Designing a nanobody against a Hydrogenobaculum cytoplasmic protein

The site on this cytoplasmic protein from an unclassified Hydrogenobaculum posed a problem of mixed chemistry. Its largely helical surface set aromatic and aliphatic side chains among many acidic groups and a few lysines, so a binder had to cover greasy patches while accommodating the charges beside them.

Target sequence, possibly one domain of the protein: MDKKRIENIIFKVSEMLSDPSLDMEVCEEGANPPCVKVTYTTENGSKHQKTIDIMEELSDKSDDEIAKFIVFQTEQFMEEIDSVEYSGE

Starting binder, a 121-residue nanobody (VHH): QVQLVESGGGLVQAGGSLRLSCAASGFTSDNYQMYWYRQAPGKEREWVAAINVGRGPPRYADSVKGRFTISRDNAKNTVYLQMNSLKPEDTAVYYCNVFVPLNPNSFTDYWGQGTQVTVSA

The predicted pose of the binder on its target:
Amino acid sequence: MDKKRIENIIFKVSEMLSDPSLDMEVCEEGANPPCVKVTYTTENGSKHQKTIDIMEELSDKSDDEIAKFIVFQTEQFMEEIDSVEYSGE
Amino acid sequence: QVQLVESGGGLVQAGGSLRLSCAASGFTSDNYQMYWYRQAPGKEREWVAAINVGRGPPRYADSVKGRFTISRDNAKNTVYLQMNSLKPEDTAVYYCNVFVPLNPNSFTDYWGQGTQVTVSA
Repeated sequence: MDKKRIENIIFKVSEMLSDPSLDMEVCEEGANPPCVKVTYTTENGSKHQKTIDIMEELSDKSDDEIAKFIVFQTEQFMEEIDSVEYSGE
Repeated sequence: QVQLVESGGGLVQAGGSLRLSCAASGFTSDNYQMYWYRQAPGKEREWVAAINVGRGPPRYADSVKGRFTISRDNAKNTVYLQMNSLKPEDTAVYYCNVFVPLNPNSFTDYWGQGTQVTVSA
């Protein structure tokens, strides 16, 4: 999967997750598998990062399907972070 | 066997309203996301709205924000799209879509057959 395709997928994700607390970018050149880095900034200013791998098994899916997969993973990540920050202290 | 059945489409004048329904049956997962997409003649299919079974707010494409509302009736396994202030540009076949994650690296995607919405000037 080339970088241009991943950038198109990230664009679709940004349309579905229009959230100012989120930043997404393509992983560095040579990443294997290809991946997306998600940065989530919580209300207290803490930054949390997750790498979402786009495994080869997904390469024959449409860009919309892969985008929905990334949306799902990102929402799970945000919920996990929110649960820890608000249940601590 | 999974089935998605859209209904509620039709012909309406600009400024009018329609409510689409998507009845889902035949799958047992509680962990899925419901989407509405639309496709006008000669154009690519585009995302319209999304609602999660779990938590998080509904999400909308910029072109429909403030006019369309997605909602869910869990008892009926049905998702609705309330479309207000309709414009001729909203004319399209509207598709219901269910996204079901299976495991960390796989998912299944289901589509309905679509319902036509036509908005006359």

Numbering ran sequentially along each chain and followed no antibody scheme. All structures and effects on binding were computed, judged from predicted interfaces and never measured. Each candidate was made from the baseline, the best design so far, and compared with it.

At the start, the binder's CDR3 lay against target L58, K61, E65, K68, F69 and F72. Its CDR1 and CDR2 reached target E75, with CDR2 extending to D82, while framework residue W47 rested on target E15 and M16.

The first candidate, N31R with R55K, was predicted to preserve affinity. In CDR1, N31 had rested on target F72, whereas the arginine only grazed Q76. In CDR2, the lysine gave up R55's salt bridge to target D82 and just reached E79. Neither original contact seemed essential, and the baseline stayed.

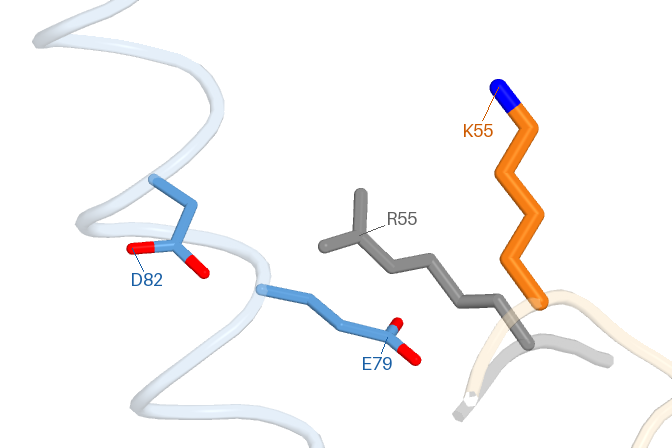
R55K near target E79 and D82, with the old side chain gray, the new one orange and target residues blue. Each close-up shows one of several predicted models, with close polar atoms joined by dashes; some don't hold up in repeat predictions, and the text doesn't count them.

For the F99P and F107I candidate, the modelled interface bound worse. These CDR3 phenylalanines had covered much of the site, F99 against target K68, F69 and F72, and F107 against L58, K61, E65 and F69. The candidate could not be placed reliably and was dropped. Losing both rings plausibly removed too much nonpolar surface, though proline may also have distorted the loop.

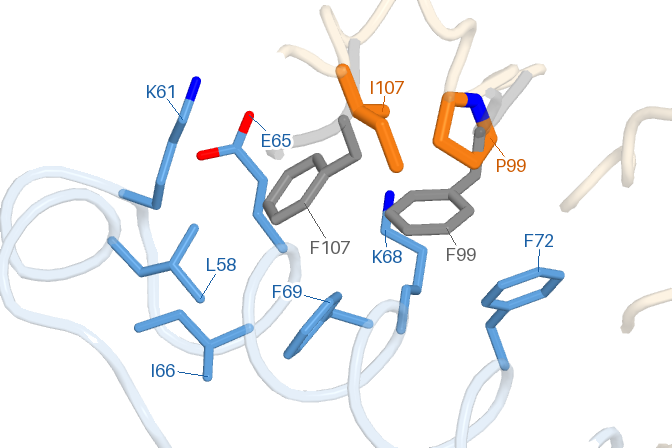
F99P and F107I, laid onto the baseline's pose, with target L58, K61, E65, K68, F69 and F72.

Predicted affinity following N105L and F107L in CDR3 turned out essentially unchanged. Residue 105 moved from target M55 to E57, and L107 kept L58 and F69 but lost K61 and E65. Binder P104 traded its backbone hydrogen bond to target Q73 for contact with F69. Leucine apparently covered enough of the hydrophobic patch at 107, but the swaps were not kept.

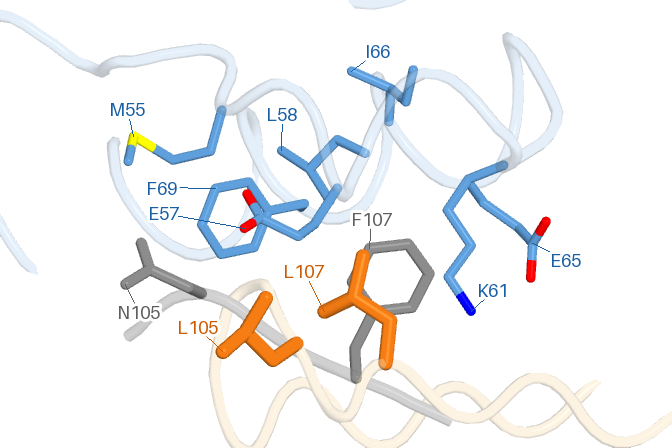
N105L and F107L among target M55, E57, L58, K61, E65 and F69.

With R55K and D109S, predicted engagement with the target likely remained steady. This time K55 formed a salt bridge with target E79 in place of D82. In CDR3, D109 had paired with target K68 while sitting close to the like-charged E65, and serine scarcely reached either. Removing an attraction and a repulsion together may have cancelled out. The baseline was retained.

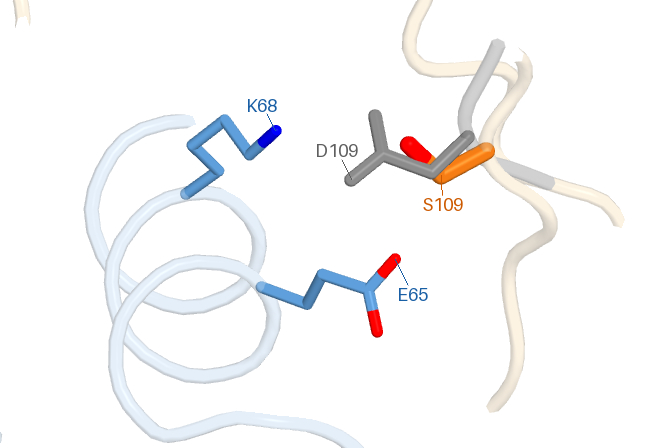
D109S beside target E65 and K68.

The next candidate combined Y35N with R59K, and the computed verdict was strongly destabilizing for binding. Y35 in CDR1 had lain against target K68, and R59 in CDR2 had touched L17 and formed a salt bridge with E75. No dependable pose emerged, and the pair was discarded. Asparagine lacks tyrosine's broad face and lysine lacks arginine's spread of hydrogen-bond donors, so either could have been responsible.

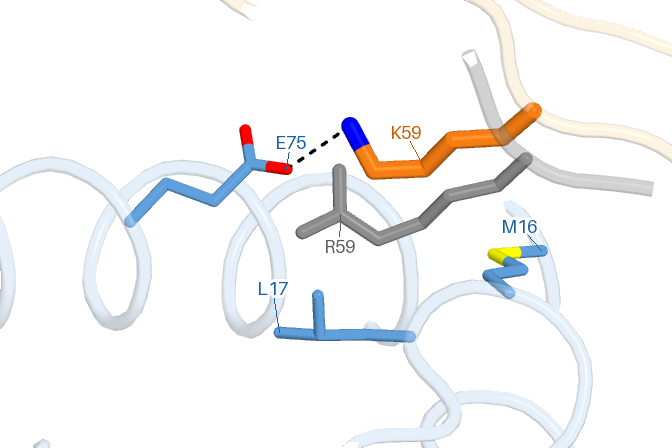
R59K with target M16, L17 and E75.

After R55S and P101M, the binder showed a predicted gain in affinity. S55 gave up the salt bridge to target D82 and hydrogen-bonded to E79, including through the backbone. In CDR3, P101 had touched only target F72, while methionine reached F69 as well. Framework Y37 also gained a hydrogen bond to target D64. A flexible nonpolar chain plausibly suited the paired aromatic rings, though neither swap was tested alone. This candidate became the baseline.

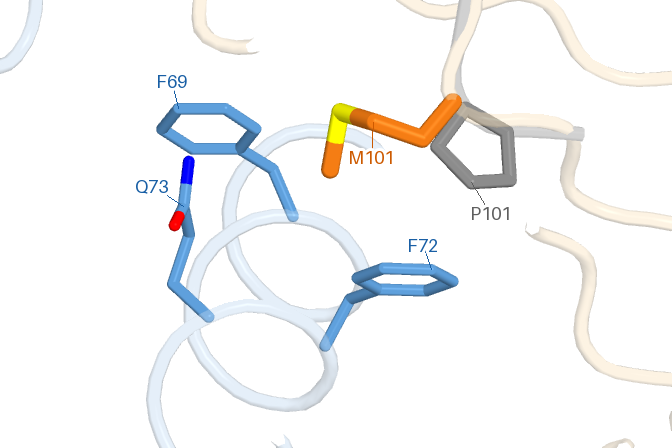
P101M against target F69, F72 and Q73.

Q33L with S55M was predicted to reduce affinity. In CDR1, leucine kept Q33's contact with target F72 but lost its hydrogen bond to E75. M55 lay against target E79 without the hydrogen bonds that serine had made. Both acids lost polar partners and the swaps reached no new target residue, which may explain the decline. Neither was carried forward.

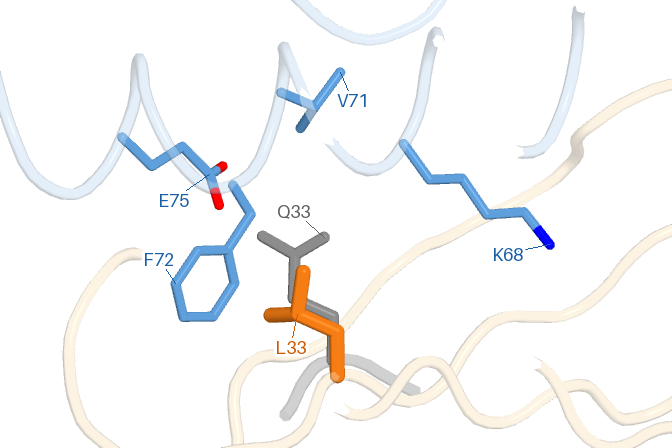
Q33L near target K68, V71, F72 and E75.

The interface of the N52M and F99G candidate was computed to bind worse. In CDR2, methionine replaced N52's hydrogen bond to target E75 with packing against V71 and E75. Glycine at 99 made no lasting contact where the ring had covered target K68, F69 and F72, and binder F107 shifted from L58 and K61 toward K68. The vacated space seemed the likelier cause, and the baseline stood.

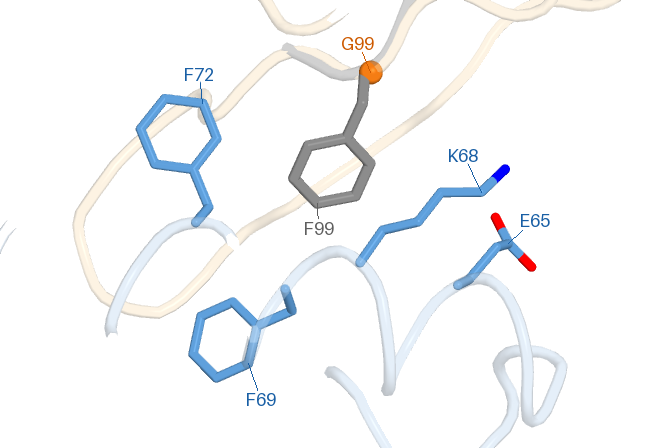
F99G with target E65, K68, F69 and F72.

Expected affinity following Y32W and P104I came out lower. Y32 in CDR1 had only brushed target F72, and tryptophan found no stable contact. I104 kept the backbone hydrogen bond to target Q73. Elsewhere, binder F107 gained a backbone hydrogen bond to K61 while F99 slipped off F72. The added bulk bought no new packing, but the contacts did not clearly explain the loss. The pair was set aside.

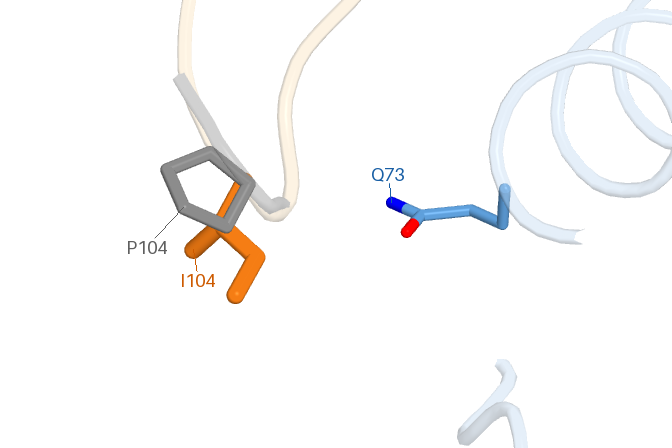
P104I beside target Q73.

With Q33M and P104S, modelled engagement likely intensified. M33 lost the hydrogen bond to target E75, as leucine had, but reached V71 in addition to F72. S104 preserved the backbone hydrogen bond to Q73. Binder F99 again lost F72, so that contact alone did not decide the outcome. Methionine's longer reach may have helped, although serine's share could not be separated. Both swaps entered the baseline.

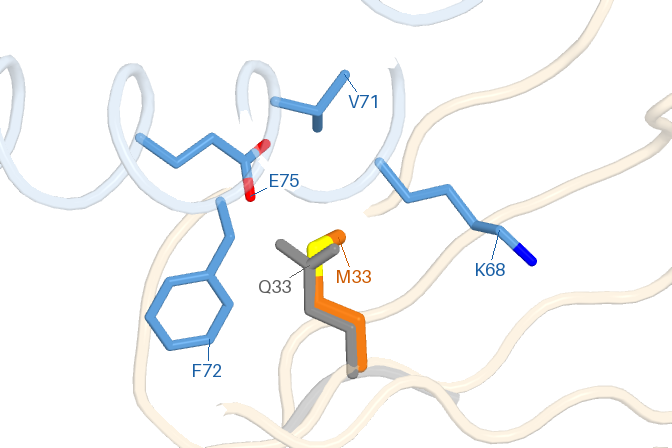
Q33M among target K68, V71, F72 and E75.

For S55K with F99K, the prediction was strongly destabilizing for binding. S55 had hydrogen-bonded to target E79 and F99 had lain on K68 and F69, but the candidate had no trustworthy pose and was dropped. Lysine at 55 had been tolerated earlier, so suspicion fell on 99, where a positive charge replaced a ring next to the target's own K68.

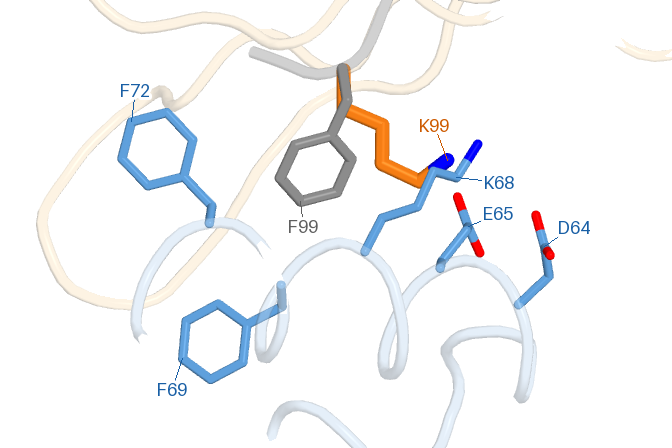
F99K, laid onto the baseline's pose, with target D64, E65, K68, F69 and F72.

After S55A and N97D, the binder showed predicted parity with the baseline. Alanine lost the hydrogen bond to target E79, while in CDR3 the aspartate turned N97's hydrogen bond with K68 into a salt bridge. Binder Y37 also let go of target D64. The new charge pair may have offset those losses, or none of these contacts mattered much. The baseline did not change.

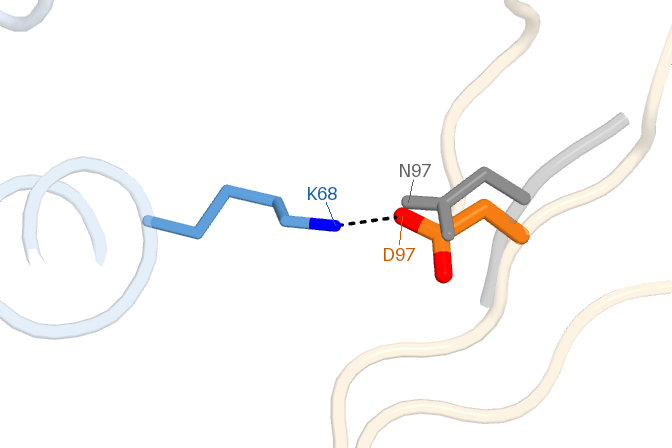
N97D beside target K68.

N97Q with F99S was predicted to reduce affinity sharply. N97 had hydrogen-bonded to target K68, and F99 had covered K68 and F69. The candidate could not be positioned with confidence and was discarded. A small hydroxyl side chain was probably a poor substitute for the ring, and the longer glutamine may also have fitted badly beside K68.

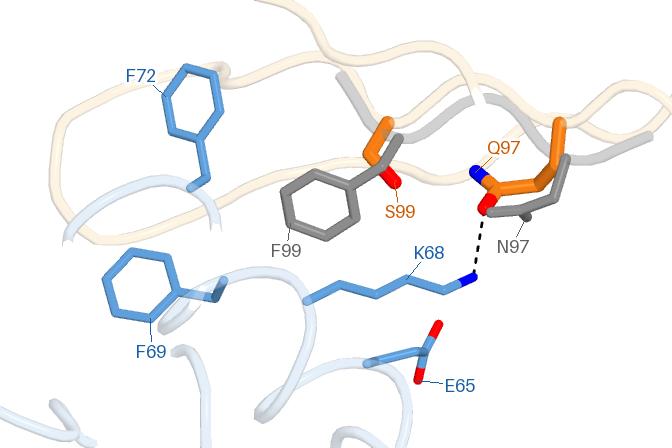
N97Q and F99S with target E65, K68, F69 and F72.

For the F99L and S104R candidate, the modelled interface bound far worse. Leucine held on to target K68 but lost F69. R104 kept the backbone hydrogen bond to Q73 without adding a salt bridge, and binder N105 picked up target M55. The result suggested that hydrophobicity alone was insufficient at 99, although the bulky arginine may have contributed. Neither swap was kept.

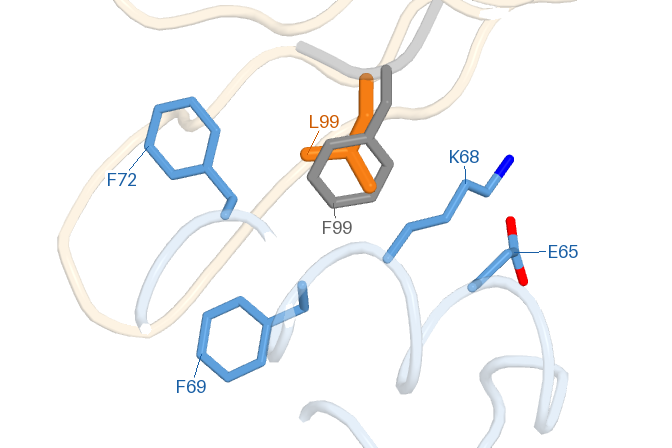
F99L with target E65, K68, F69 and F72.

Computed affinity following S55N and R59I turned out lower. Asparagine barely reached target E79, losing serine's hydrogen bond. R59 had touched target L17 and formed salt bridges with D19 and E75, whereas isoleucine contacted only M16. Since the E79 bond had been lost before without a net penalty, the missing salt bridges were the more plausible cause. The baseline was retained.

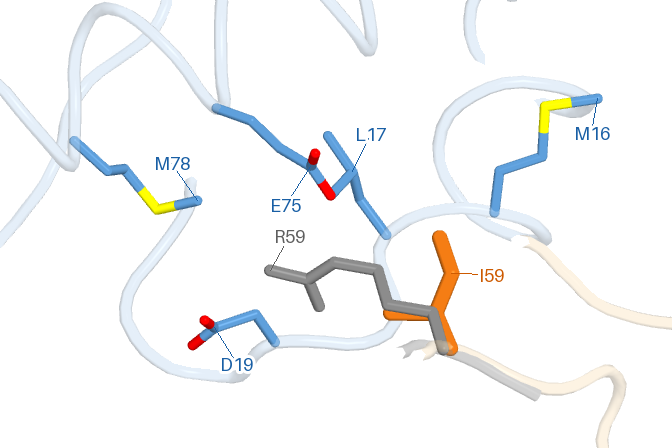
R59I among target M16, L17, D19, E75 and M78.

With N52V and P57R in CDR2, predicted engagement likely intensified. In the baseline, both positions had only skimmed target E75. Valine now packed against it, and arginine formed salt bridges with E75 and D82. Binder M33 also gained contact with E75, R59 settled against D19, and F99 recovered F72. A positive charge between the acids was an appealing explanation, though valine may have shared the credit. Both swaps were kept.

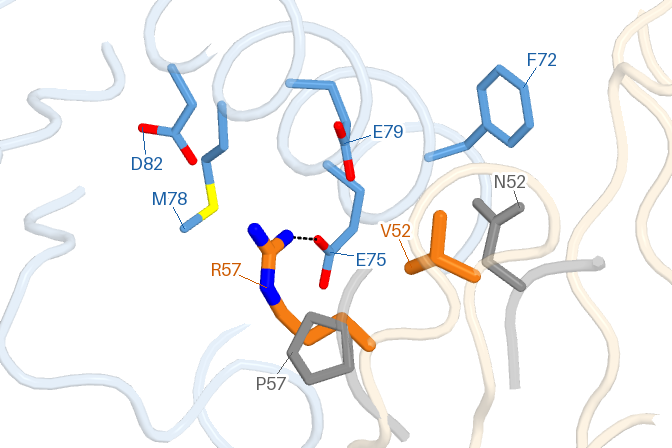
N52V and P57R with target F72, E75, M78, E79 and D82.

That candidate was the best overall, carrying Q33M, N52V, R55S, P57R, P101M and P104S. It was predicted to bind far better than the starting design, with moderate confidence in the modelled interface.

Final sequence: QVQLVESGGGLVQAGGSLRLSCAASGFTSDNYMMYWYRQAPGKEREWVAAIVVGSGRPRYADSVKGRFTISRDNAKNTVYLQMNSLKPEDTAVYYCNVFVMLNSNSFTDYWGQGTQVTVSA

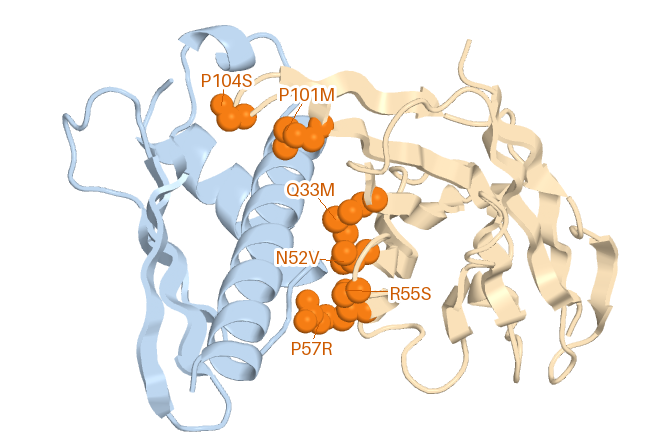
The final complex, with the target pale blue, the binder pale orange and side chains that differ from the start as orange spheres.

Taken together, the predictions favored nonpolar cover over target V71, F69 and F72 and the neighboring K68. Binder F99 was central, since every candidate that replaced it fared worse, although each carried a second swap. Methionines at 33 and 101 extended that cover, and phenylalanine at 107 reached target L58 and F69, with leucine tolerated. Around the acidic edge, the predictions favored arginines at binder 57 and 59, facing target D82, E75 and D19, with valine at 52 alongside. Target K68 was met by binder Y35, D109 and asparagine or aspartate at 97.

Position 55 appeared permissive, and serine served both there and at 104, where the bond to target Q73 came from the backbone. The swaps to avoid, on these paired predictions, were those that removed the ring at 99, replaced R59 or Y35, put leucine at 33, or added bulk at 32 or 104.